Designing an antibody Fv against an antitoxin

Target antitoxin: MDSKQLLDRITINPEVMIGKPTIRGLRITVEQILKALAAGITVQELLEDYPELEPEDIQAVLLYAAELVSEEQVFEVGTGT

Starting Fv: VH: QVQLQESGPGLVKPSETLSLTCTVSGFVFDVGLSHWVRQAPGKGLEWLGVIDDKGGTQYNTPFTSRLTISVDTSKNQFSLKLSSVTAADTAVYYCAREYFGAFQHWGQGTLVTVSS VL: EIVLTQSPDFQSVTPKEKVTITCRASQSVSRRLHWYQQKPDQSPKLLIKHATVLASGIPSRFSGSGSGTDFTLTINSLEAEDAATYYCQQSSPRSLTFGQGTKLEIK

The site combines target loops, carrying Glu15 to Ile18, Lys20, Gly25 to Ile28 and Tyr50 to Glu52, with helical residues including Gln32, Ile33, Lys35 and Asp49. Binder residues are labelled VH or VL, and unlabelled residues belong to the target. Numbering runs sequentially along each chain, without an antibody scheme. All structures, and all verdicts on whether binding rises, falls or holds, are computed rather than measured. Each trial mutates the running best, initially the starting Fv, and is compared with it.

Trial 1. VH G56S, in CDR-H2, is predicted to bind worse. The glycine only grazes Ile18, and the variant cannot be placed reliably, so contacts do not explain the loss. The loop may need a backbone shape that glycine adopts more easily.

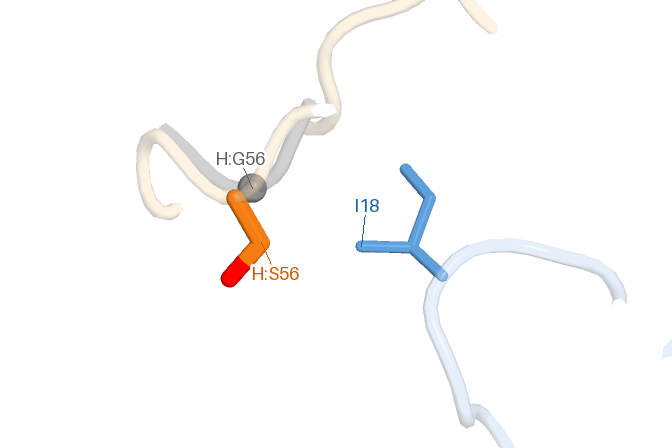
VH G56S near Ile18, with the old side chain in gray, the new one in orange and the target in blue. Only one of the repeated predictions is pictured each time, with dashes for its possible hydrogen bonds; some don't hold up in repeat predictions, and the text doesn't count them.

Trial 2. VH D30R in CDR-H1 and VH T57I in CDR-H2 come out behind in the prediction. The original residues lightly touch Lys35 and Ile18, respectively, and the variant has no dependable pose. Arginine could repel Lys35, but the two mutations are not separated.

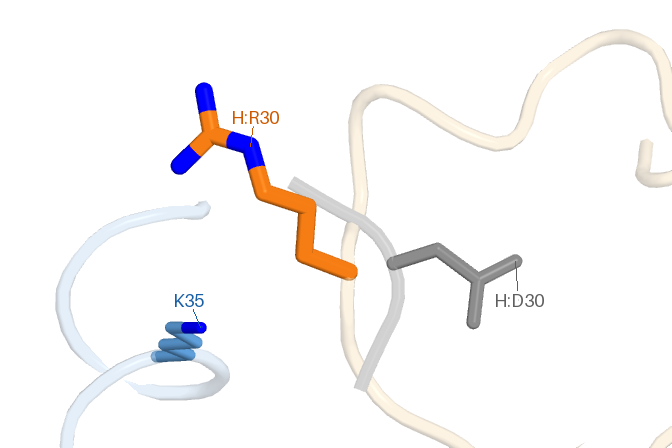
VH D30R beside target Lys35.

Trial 3. With VH D52W, VH F100E and VL R94K, predicted affinity decreases sharply. Beforehand, VH Asp52 forms a salt bridge with Lys20, VL Arg94 forms one with Glu15, and VH Phe100 rests against Ile28, Gln32, Ile33 and Tyr50. The new contacts are uncertain, but removing the partner of Lys20 and putting a charge on a largely nonpolar patch are both plausible costs.

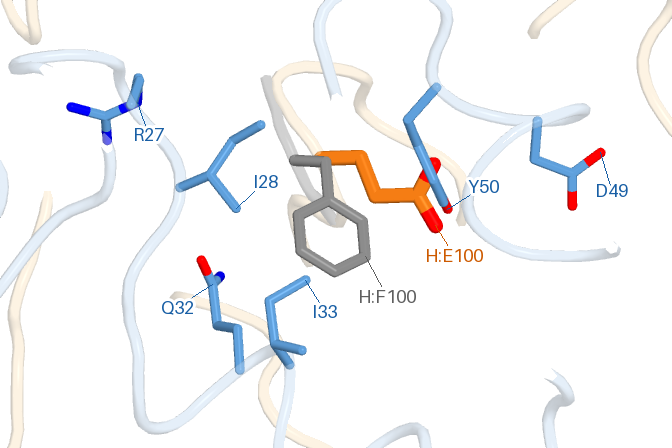
VH F100E laid onto the earlier design's pose, among target Ile28, Gln32, Ile33 and Tyr50.

Trial 4. VL R32S and VL R94T make the modelled interaction stronger, giving a new running best. In CDR-L1, VL Ser32 replaces a salt bridge to Glu52 with a hydrogen bond. In CDR-L3, VL Thr94 stays against Glu15 without the charge pairing. VL Arg31 now reaches Glu52, while VH Phe100 leaves Ile33. Exposed salt bridges often contribute little, and shorter side chains may let these loops settle better.

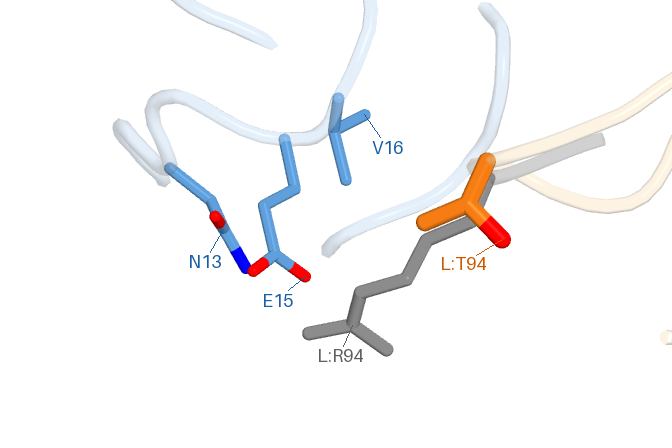
VL R94T with target Asn13, Glu15 and Val16.

Trial 5. VH T57F leaves predicted affinity about the same and is not kept. Threonine and phenylalanine both merely brush Ile18, so the larger ring apparently finds no useful surface.

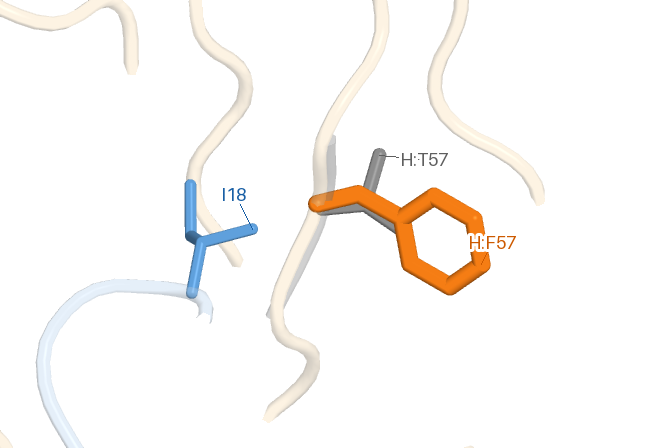
VH T57F near target Ile18.

Trial 6. VH F100M, in CDR-H3, is predicted to bind better and is carried forward. Methionine covers Ile28, Gln32 and Tyr50, as phenylalanine does. New packing appears between VH Gln58 and Ile18, VH Glu98 and Arg27, and VH Tyr99 and Tyr50. VH Asp53 no longer sits near the like-charged Glu31, although VL Lys49 loses its packing and salt bridge with Asp49. A flexible nonpolar side chain probably fills this patch while letting its neighbours fit more closely.

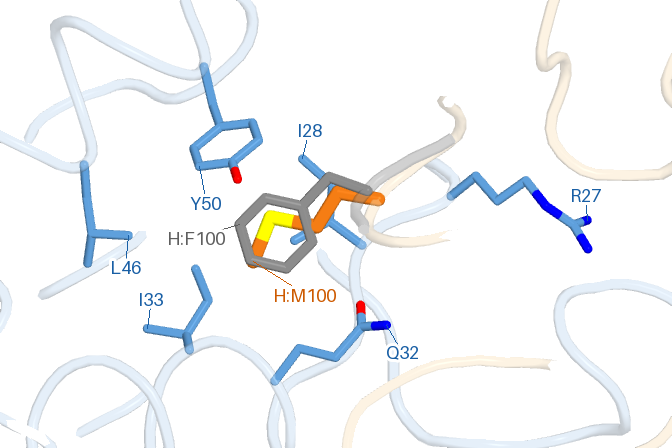
VH F100M among target Arg27, Ile28, Gln32 and Tyr50.

Trial 7. VH F29S, VH S34W and VL R31K together come out ahead in the prediction and give the next running best. At this stage, neither CDR-H1 position touches the target consistently, before or after mutation. VL Lys31 keeps the packing against Pro51 and Glu52 and adds a backbone hydrogen bond to Glu52. VL Ser30 also bonds to Glu52 and VL Lys49 returns to Asp49, while VH Gln58 leaves Ile18. A better fit around Glu52 may explain the gain, though the VH mutations could act indirectly.

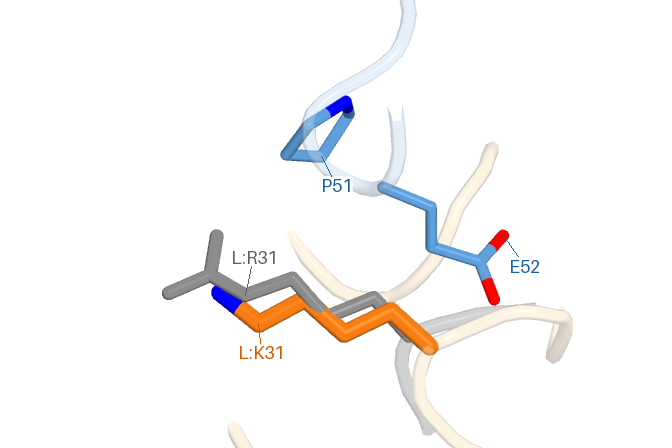
VL R31K beside target Pro51 and Glu52.

Trial 8. The variant with VH Y99T and VL S91G is far less likely to bind, by the model. VH Tyr99 lies against Gln32 and Tyr50, whereas threonine scarcely reaches Tyr50, and the backbone hydrogen bond from VH Val31 to Gln32 disappears. VL residue 91 only grazes Arg27 either way. The lost aromatic packing is the visible suspect, but glycine might also loosen CDR-L3.

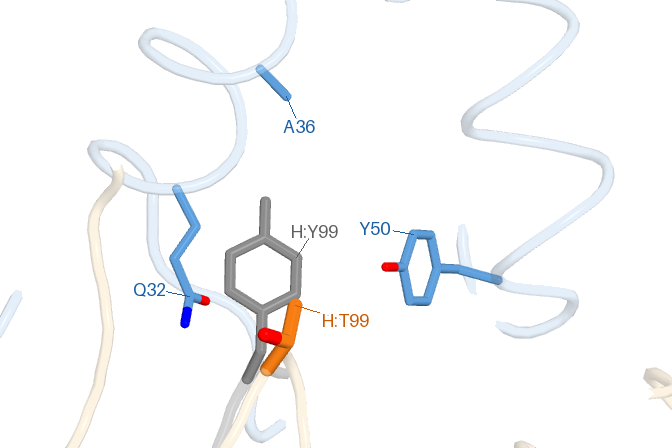
VH Y99T with target Gln32, Ala36 and Tyr50.

Trial 9. VL S92T comes out roughly level in the prediction, so the running best stands. A faint contact with Arg27 becomes a backbone hydrogen bond. Such a bond can bring little net gain, since it often replaces one to water.

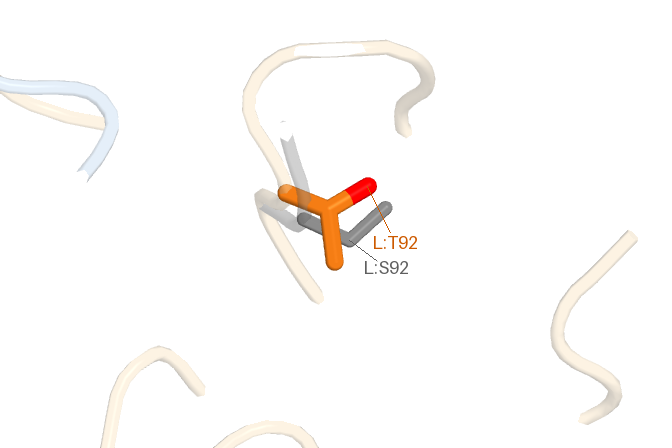
VL S92T, with no target residue near enough to be drawn.

Trial 10. VH G32A with VL S30G leaves the modelled interaction essentially unchanged, and neither is kept. VH residue 32 has no lasting target contact in either form. VL Gly30 gives up the serine's hydrogen bond and packing with Glu52, which suggests that these are dispensable while neighbouring residues hold that glutamate.

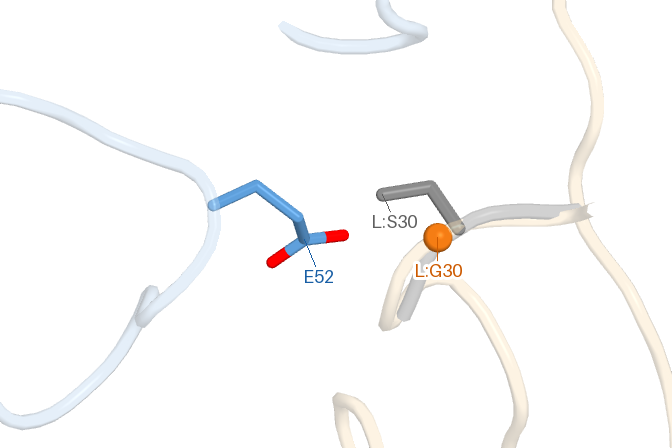
VL S30G near target Glu52.

Trial 11. Combining VH T57E, VL S91Y and VL P93Y puts the design far behind in the prediction. VH residue 57 still just skims Ile18. VL Tyr91 gains packing and a hydrogen bond with Arg27, but VL Leu96 loses its contact there. VL Tyr93 trades the proline's fit against Val16 for glancing contacts. Two bulky rings and the loss of a rigid proline may distort CDR-L3.

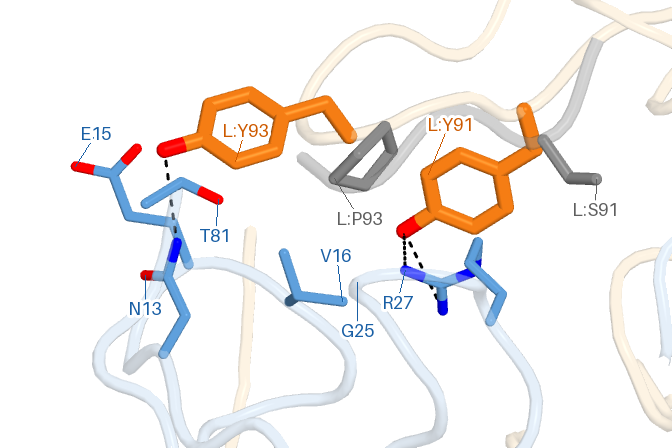
VL P93Y and VL S91Y with target Glu15, Val16, Gly25 and Arg27.

Trial 12. Predicted affinity decreases with VH D30R and VL H50A. By now VH Asp30 forms a salt bridge with Lys35, whereas arginine finds no stable partner. In CDR-L2, VL His50 lies against Tyr50 and Pro51 and hydrogen-bonds to Glu52, while alanine retains only Pro51. The VH Val31 backbone bond to Gln32 also goes. Either mutation could account for the decline.

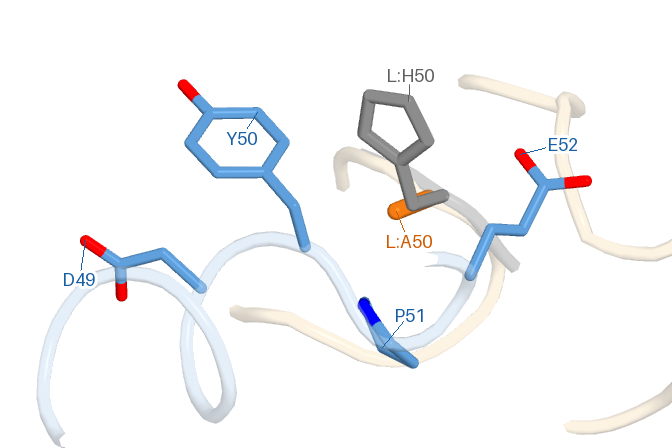
VL H50A beside target Asp49, Tyr50, Pro51 and Glu52.

Trial 13. The modelled interaction gets much weaker with VL S32Y, VL P93S and VL T94H. VL Tyr32 presses against Ile28 and Glu52 but lacks the serine's hydrogen bonds to Glu52, and VL Lys31 loses Pro51. VL Ser93 gives up Val16, while VL His94 preserves the Glu15 contact. Crowding near Glu52 and removal of the proline seem the likeliest causes.

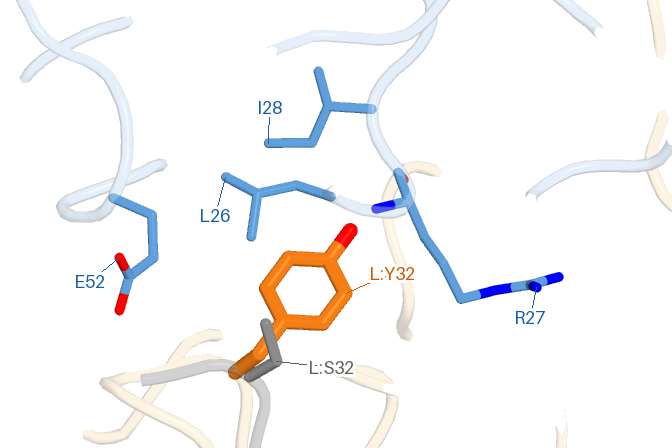
VL S32Y among target Leu26, Arg27, Ile28 and Glu52.

Trial 14. VH D30S plus VH D52N is predicted to bind worse. The salt bridge to Lys35 becomes a hydrogen bond from VH Ser30, and VH Asn52 keeps Ile18 but loses Lys20 entirely. Some VL contacts with Glu52 and Arg27 also disappear. Neutral polar groups appear to be poor substitutes for negative charge opposite at least one of these lysines.

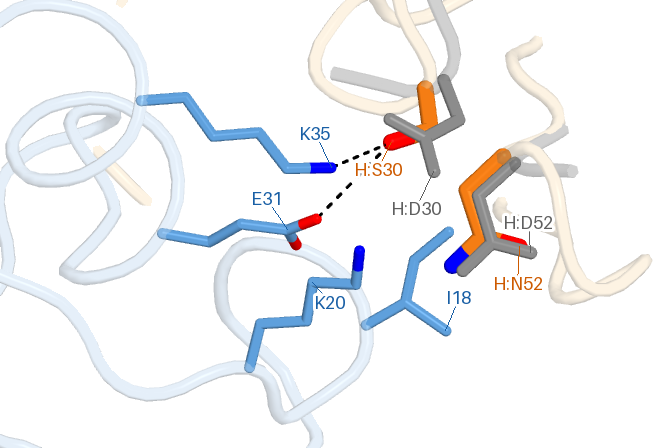
VH D52N and VH D30S with target Ile18, Lys20, Glu31 and Lys35.

Trial 15. With VH Q58R and VL S91I, the Fv is less likely to bind, by the model. VH Gln58 hydrogen-bonds to the backbone of Glu15, a residue the arginine hardly touches. VL Ile91 gains packing against Arg27 as VL Leu96 loses it, and VL Lys49 leaves Asp49. A new salt bridge from VH Asp53 to Lys20 and a backbone bond from VH Gly101 to Arg27 apparently do not compensate.

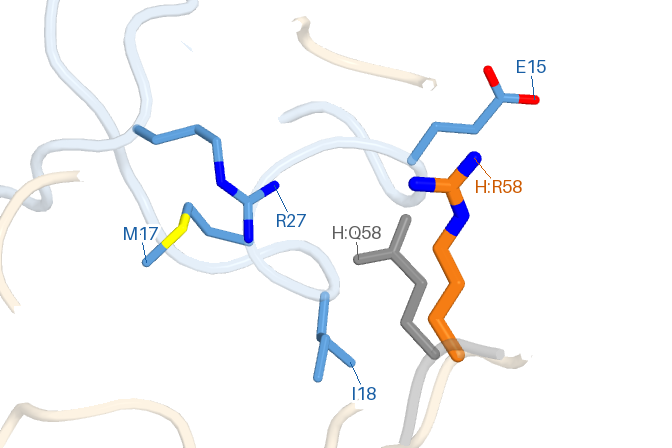
VH Q58R near target Glu15, Met17, Ile18 and Arg27.

The overall best is the design from trial 7, carrying VH F29S, S34W and F100M with VL R31K, R32S and R94T. It is predicted to bind far better than the starting Fv, and its interface is modelled with confidence.

Final Fv: VH: QVQLQESGPGLVKPSETLSLTCTVSGFVSDVGLWHWVRQAPGKGLEWLGVIDDKGGTQYNTPFTSRLTISVDTSKNQFSLKLSSVTAADTAVYYCAREYMGAFQHWGQGTLVTVSS VL: EIVLTQSPDFQSVTPKEKVTITCRASQSVSKSLHWYQQKPDQSPKLLIKHATVLASGIPSRFSGSGSGTDFTLTINSLEAEDAATYYCQQSSPTSLTFGQGTKLEIK

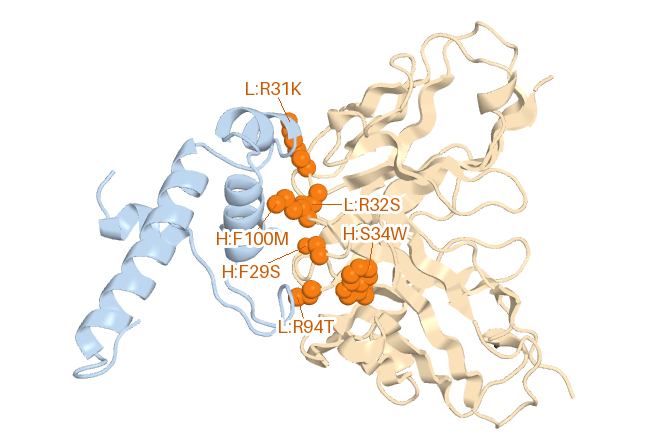
The final complex, with the target in pale blue, the binder in pale orange and the side chains that differ from the start as orange spheres.

Against this target, the predictions favor an aromatic VH Tyr99 and a flexible, nonpolar VH Met100 over the patch formed by Ile28, Gln32 and Tyr50. They favor acidic residues at VH 30 and 52, facing Lys35 and Lys20, and glutamine at VH 58 for the Glu15 backbone. Around Pro51 and Glu52, the preferred arrangement is a hydrogen-bonding cluster of VL Lys31, a small VL Ser32 and VL His50. CDR-L3 does best with VL Pro93 on Val16, a compact VL Thr94 on Glu15, and VL Ser91 leaving Arg27 to VL Leu96 and its salt-bridge partner VH Glu98.

The predictions argue against charge at VH 100, a short side chain at VH 99, arginine facing Lys35, bulk at VL 32 or 91, and replacing VH Gly56 or VL Pro93. Most of these preferences are inferred from combined mutations, and only VH F100M shows a predicted gain on its own.